# Reading an antibody interface with a PDC sensor domain

The starting design is an antibody Fv modelled against a PDC sensor domain-containing protein from Brevibacillus.

Target sequence: MITSPPELLQSISQAWMEETDELEAVWLNQTNGDFLHSLPPAGIINAKRRPWFAGALQDELYISAPYVSAITKRPCVTISILLKDSDGTPQGILGTDIRCHMI

Starting design: VH: EVQLVESGGGLVQPGGSLRLSCAASGFTFSDYAIHWVRQAPGKGLEWVAVVSTRSGGTNYADSVKGRFTISADTSKNTAYLQMNSLRAEDTAVYYCSRSPIFLGDHLDYWGQGTLVTVSS VL: DIQMTQSPSSLSASVGDRVTITCRASQDTYTYPAWYQQKPGKAPKLLIYSDDNLESGVPSRFSGSRSGTDFTLTISSLQPEDFATYYCQQFDEDTYIFTFGQGTKVEIK

The predicted pose of the binder on its target:
Amino acid sequence: MITSPPELLQSISQAWMEETDELEAVWLNQTNGDFLHSLPPAGIINAKRRPWFAGALQDELYISAPYVSAITKRPCVTISILLKDSDGTPQGILGTDIRCHMI
Amino acid sequence: EVQLVESGGGLVQPGGSLRLSCAASGFTFSDYAIHWVRQAPGKGLEWVAVVSTRSGGTNYADSVKGRFTISADTSKNTAYLQMNSLRAEDTAVYYCSRSPIFLGDHLDYWGQGTLVTVSS
Amino acid sequence: DIQMTQSPSSLSASVGDRVTITCRASQDTYTYPAWYQQKPGKAPKLLIYSDDNLESGVPSRFSGSRSGTDFTLTISSLQPEDFATYYCQQFDEDTYIFTFGQGTKVEIK
């Protein structure tokens, strides 16, 4: 279970998004699917039913097919990874939405 | 305190134009998309349009496509609905509402609405 | 496009009754309907999002559930203040279109 302070998670994720223009969103789930952190804030409280959550939990790495956002009209991909401790025990899921550069 | 305040409603003749405004306060504007939803007298709710406050991307219901334009001005925390070629069936209370821009599938706050009447 | 068929169009019930309202979506999606309450002359108010999550300040007598493409709002013990019209709403994430059911008017006997 991830126990990092909320203000530290906010600062790290905000800095990452400011440094990387292609990063549209970044978030962190507990292994039960609950959102621990999200930037922008997520509209749902649990991600258990999302393909990117289940996929990372099962296969350690999930990469969506490229899709076109209906609202931004830009190509996007979702990438999520299983976070493990030094013993290999699952701790959480880190997820990102990344803008694809198709040209 | 979250607020969405609609303005700009009124009486207009068929074929006319009207611009509605939705002034937002009490939340981070860029965390939400802004919607218009309308309700004709005695009828149900009809979703009209959405604008992303981050990309400026939009989408519209088929019933208004080509006649209405939604936009957002992030410097004023305000969304607009420009309504052209108005018809009698556009008569409704127009509500401004918001959805989380990330993983939002619901409209979590609504303004009180502004009445648009299209009549000869 | 997702179509939402809401039933019944209206119902009458007594205080204390269990009330059930159903919406059927024309297609299955990863998203869940939201449910809204609207009292006469007022804006709609979000009750439930993501199938069964109560919005802050909504009484626990309201609950949502899902079976396939059928979505149900239940009021476990109807109160006088629950006299209102209820709407379901679905989101189509592929097209970014929101769709409402036609509404259910709940009247107190």

Binder residues carry H: (heavy chain) or L: (light chain), target residues have no prefix, and numbering runs sequentially along each chain.

In CDR-H3, H:F102 rests against A25, W27, P40 and A42, while H:L103 meets F35 and I44. CDR-H2 and CDR-L3 touch the loop from A70 to T72, and the light chain also reaches R49 and R50. All structures and outcomes here are computed, so experiments might show something different.

## Step 1: L:Y32E

In CDR-L1, L:Y32 lies against R49 and hydrogen-bonds to it. How does glutamate compare?

Prediction: Modelled binding is essentially unchanged, and the starting design remains the current lead. L:E32 and H:D105 form salt bridges with R50, which may offset losing the tyrosine's contacts.

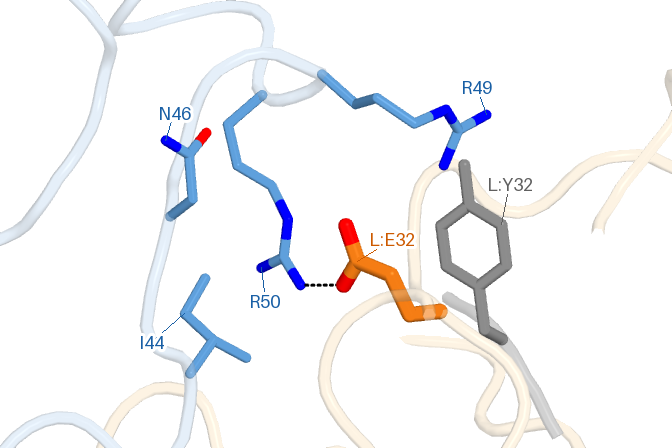
L:Y32E near R49 and R50, with the old side chain gray, the new one orange and target residues blue. Only one of the repeated predictions is pictured each time, with dashes for its possible hydrogen bonds; the text counts only contacts that most of the models share.

## Step 2: L:Y32F

What if the same tyrosine keeps its ring beside R49 but loses its hydroxyl?

Prediction: The designs come out level. Phenylalanine touches R49 without the hydrogen bond, suggesting that this bond adds little.

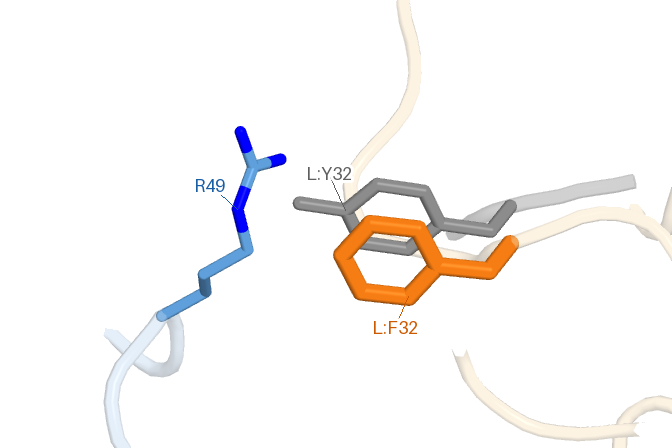
L:Y32F beside R49.

## Step 3: H:S52D

H:S52 in CDR-H2 only grazes I71. What does aspartate do here?

Prediction: The variant is expected to be a stronger binder and becomes the current lead. Aspartate merely brushes I71 and T72, so the contacts do not explain the gain.

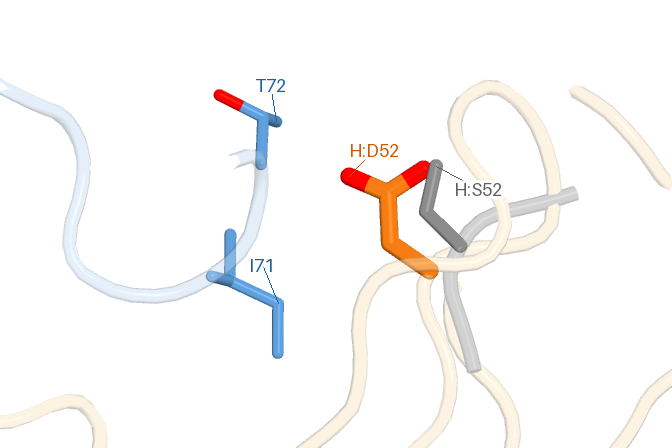
H:S52D near I71 and T72.

## Step 4: L:Y96N

L:Y96 in CDR-L3 rests on A70 and I71. What happens with the smaller asparagine?

Prediction: The mutation is expected to hurt. Only a faint contact with A70 remains at this position, so the ring probably provides useful cover for these nonpolar residues.

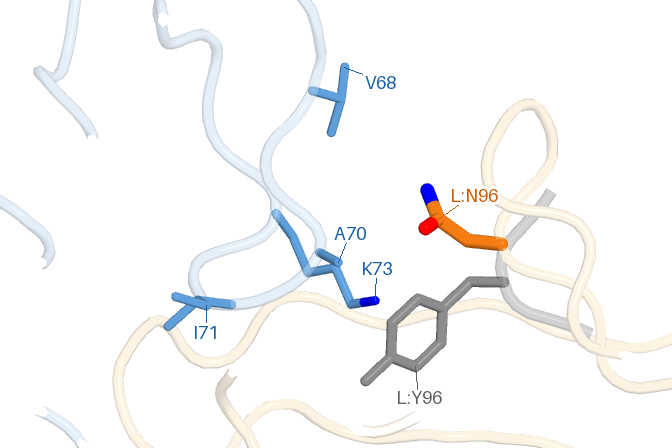
L:Y96N beside A70 and I71.

## Step 5: H:V50I/L:E93H

In the current lead, H:V50 skims I71 and L:E93 forms a salt bridge with R50. How do isoleucine and histidine fare in their places?

Prediction: The pair comes out behind. H:I50 sits more closely against I71, but L:H93 has no lasting contact, and R50 pairs with H:D105. Neither mutation can be blamed individually.

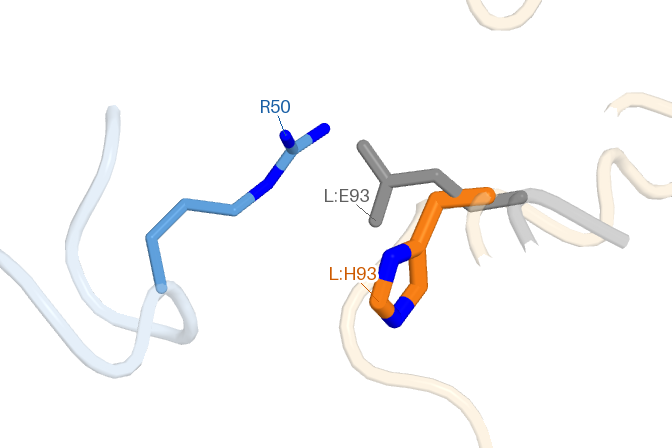
L:E93H near R50.

## Step 6: H:F102Y/L:Y96E

H:F102 lies against A25, W27, P40 and A42, and L:Y96 covers A70 and I71. What follows when both become more polar?

Prediction: The modelled interface deteriorates. H:Y102 adds a hydrogen bond to D97, and L:E96 bonds to S69 and the backbone of A70 and I71, while H:S55 loses T72 and L:E93 loses R50. The new bonds may not repay the cost of stripping water from polar groups.

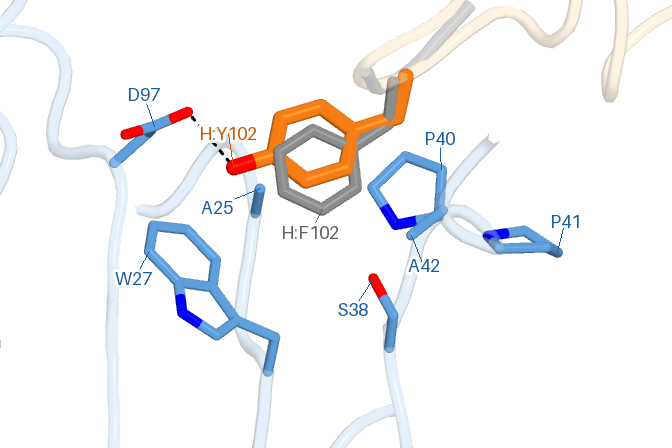
H:F102Y among A25, W27, P40, A42 and D97.

## Step 7: L:D28G

L:D28 in CDR-L1 has no persistent target contact at this stage. Does removing its side chain matter?

Prediction: Expected binding stays about the same. Glycine makes no lasting contact either. The salt bridge between L:E93 and R50 disappears, hinting that it is dispensable.

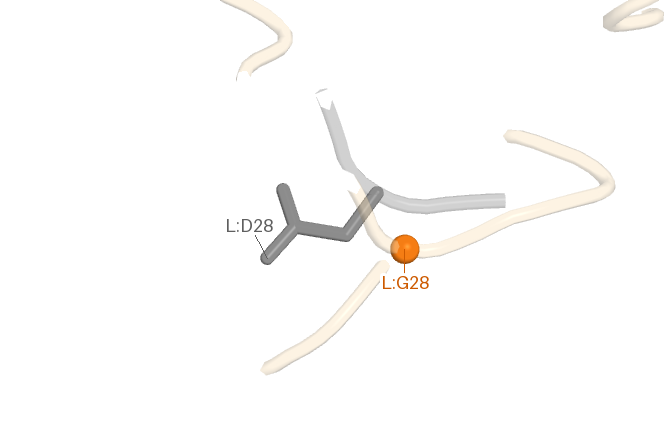
L:D28G, with the old binder overlaid on the new pose and no target residue close enough to draw.

## Step 8: L:N53T

L:N53 in CDR-L2 leans on I45. What does a branched threonine change?

Prediction: The mutation is expected neither to help nor to hurt. Threonine also meets I45, apparently serving equally well.

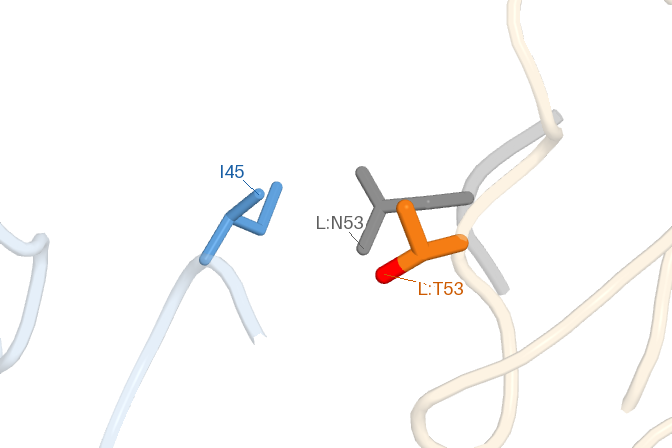
L:N53T beside I45.

## Step 9: H:S55H/L:Y32W

H:S55 contacts T72, and L:Y32 contacts R49. What is the effect of enlarging both?

Prediction: The modelled interface is about as good as before. H:H55 keeps T72 and hydrogen-bonds to E24, but L:W32 scarcely reaches R49 and L:Y30 loses P51. Gains and losses may cancel.

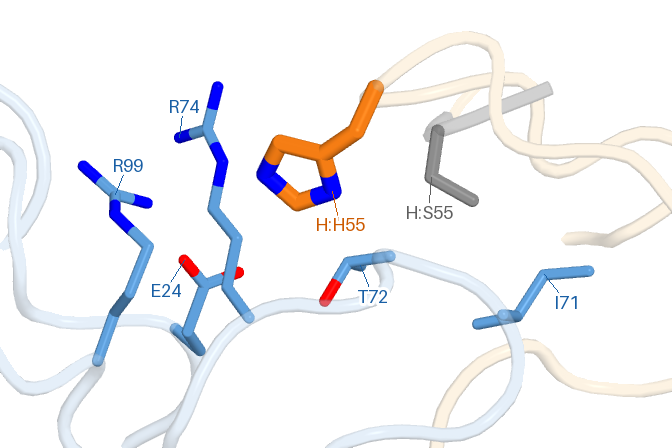
H:S55H near E24 and T72.

## Step 10: L:Y49H

The framework residue L:Y49 lightly touches G43 and I45. How does histidine do there?

Prediction: Computed binding is essentially unchanged, so tyrosine stays. Histidine settles against I45, but closer contact alone seems insufficient.

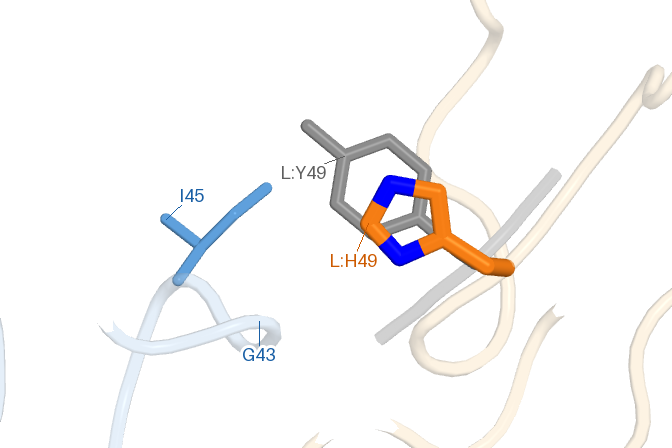
L:Y49H near G43 and I45.

## Step 11: H:L103N

H:L103 nestles against F35 and I44. What happens with asparagine, similar in size but polar?

Prediction: This variant is expected to be a weaker binder. Asparagine keeps I44 and hydrogen-bonds to R50 but gives up F35, which H:F102 now touches. An amide probably suits this hydrophobic patch less well than leucine.

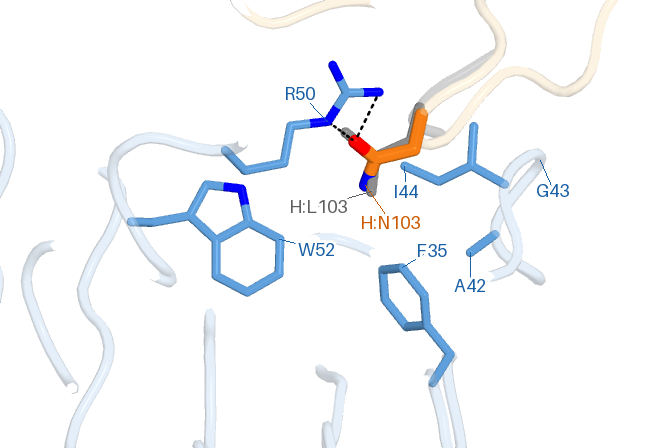
H:L103N among F35, I44 and R50.

## Step 12: H:H106R/L:D28L

H:H106 in CDR-H3 sits against G43, while L:D28 has no regular partner. What do arginine and leucine bring?

Prediction: Modelled binding is greatly reduced. The binder cannot be placed reliably, so no new contacts can be read. Since L:D28 tolerates glycine, a long arginine crowding G43 is a plausible cause, though it is not tested alone.

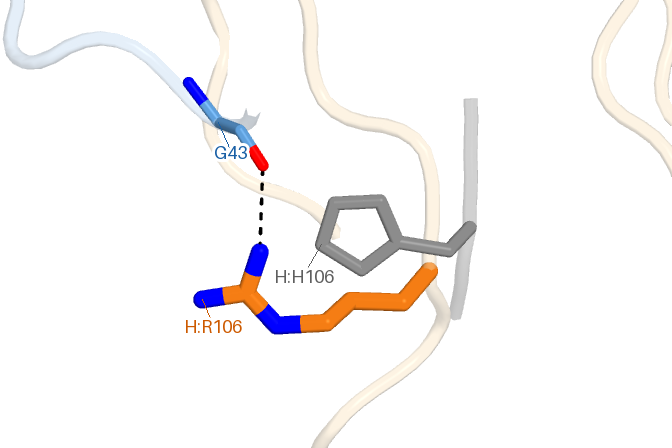
H:H106R near G43.

## Step 13: L:Y49F

L:Y49 still just brushes G43 and I45. What if it becomes phenylalanine?

Prediction: The modelled interface improves, and the mutation joins H:S52D in the current lead. L:F49 presses against I45, and L:S50 gains contact with I44. Histidine also reaches I45, so the advantage may lie in offering it a wholly nonpolar ring.

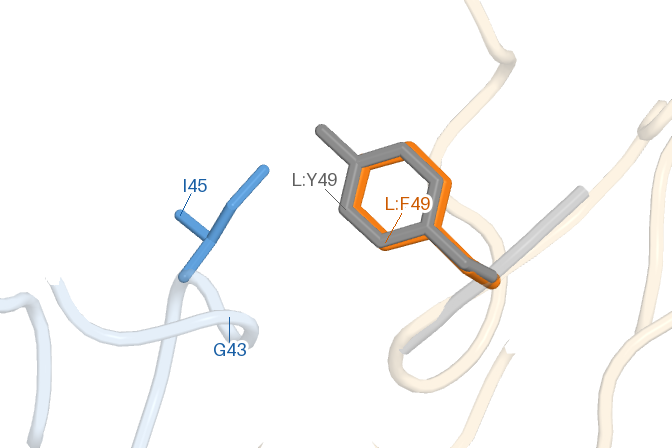
L:Y49F near G43 and I45.

## Step 14: H:F102I/L:Y30D

H:F102 contacts A25, W27, P40 and A42, while L:Y30 touches P51 and has a backbone hydrogen bond with R49. What comes of replacing both rings?

Prediction: The pair comes out far behind. H:I102 retains the backbone bond to G43 but loses W27. L:D30 only grazes R50, and R49 trades its CDR-L1 partners L:D28, L:T29 and L:Y30 for L:D51. Lost aromatic packing may be responsible.

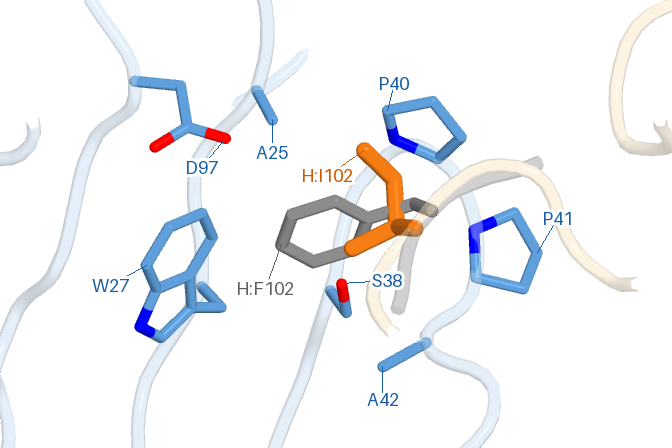
H:F102I among A25, W27, P40 and A42.

## Step 15: L:T29P/L:Y30D

L:T29 and L:Y30 both make backbone hydrogen bonds with R49, and the tyrosine touches P51. How does the same aspartate fare beside a proline?

Prediction: Expected binding hardly changes, and the current lead stays. Neither new residue holds a target contact, so these interactions appear expendable. This points toward H:F102I as the main problem in step 14, without proving it.

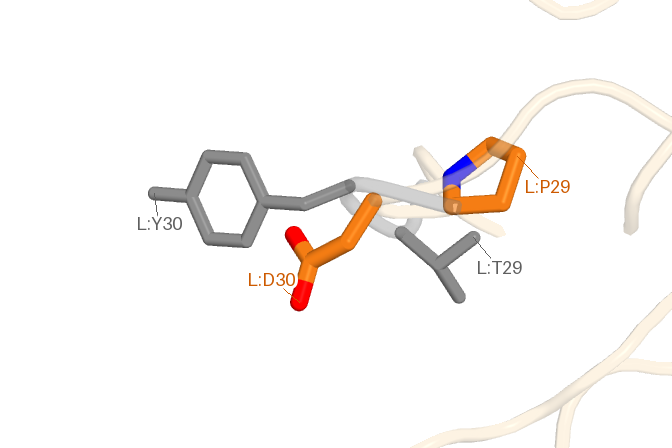
L:T29P/L:Y30D, with the old binder overlaid on the new pose and no target residue close enough to draw.

## Step 16: H:T53G/H:P100Y

H:T53 in CDR-H2 has no consistent contact, and H:P100 in CDR-H3 rests on G43. What happens with glycine and tyrosine, respectively?

Prediction: The pair is expected to help and enters the current lead. H:Y100 spans P41, A42 and G43, while H:G53 stays clear of the target and L:S50 loses I44. Broader coverage of the loop is a likely reason, although glycine could contribute indirectly.

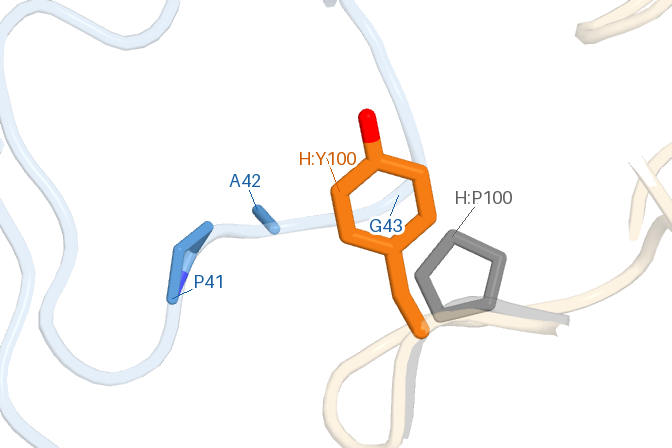
H:P100Y beside P41, A42 and G43.

## What this target wants

The best design carries H:S52D/H:T53G/H:P100Y/L:Y49F. It comes out far ahead of the start in the prediction, with a confidently modelled interface.

Final design: VH: EVQLVESGGGLVQPGGSLRLSCAASGFTFSDYAIHWVRQAPGKGLEWVAVVDGRSGGTNYADSVKGRFTISADTSKNTAYLQMNSLRAEDTAVYYCSRSYIFLGDHLDYWGQGTLVTVSS VL: DIQMTQSPSSLSASVGDRVTITCRASQDTYTYPAWYQQKPGKAPKLLIFSDDNLESGVPSRFSGSRSGTDFTLTISSLQPEDFATYYCQQFDEDTYIFTFGQGTKVEIK

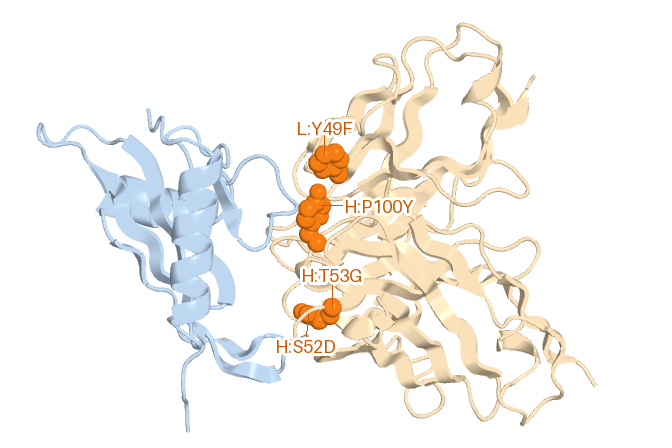
The final complex, with the target pale blue, the binder pale orange and side chains that differ from the start as orange spheres.

The predictions favor a hydrophobic CDR-H3, with phenylalanine at H:102 against W27 and leucine at H:103 against F35 and I44. Around these, they favor tyrosine at L:96 over A70 and I71, a nonpolar ring at L:49 beside I45, and aspartate at H:52. Tyrosine at H:100, lying along P41 to G43, is favored in combination with glycine at H:53.

Contacts with R49 and R50 look more negotiable, and added hydrogen bonds or salt bridges do not reliably improve predicted binding. The predictions argue against trading the packing of H:L103 or L:Y96 for small polar side chains and, on the evidence of paired mutations only, against replacing H:F102 or putting arginine at H:106.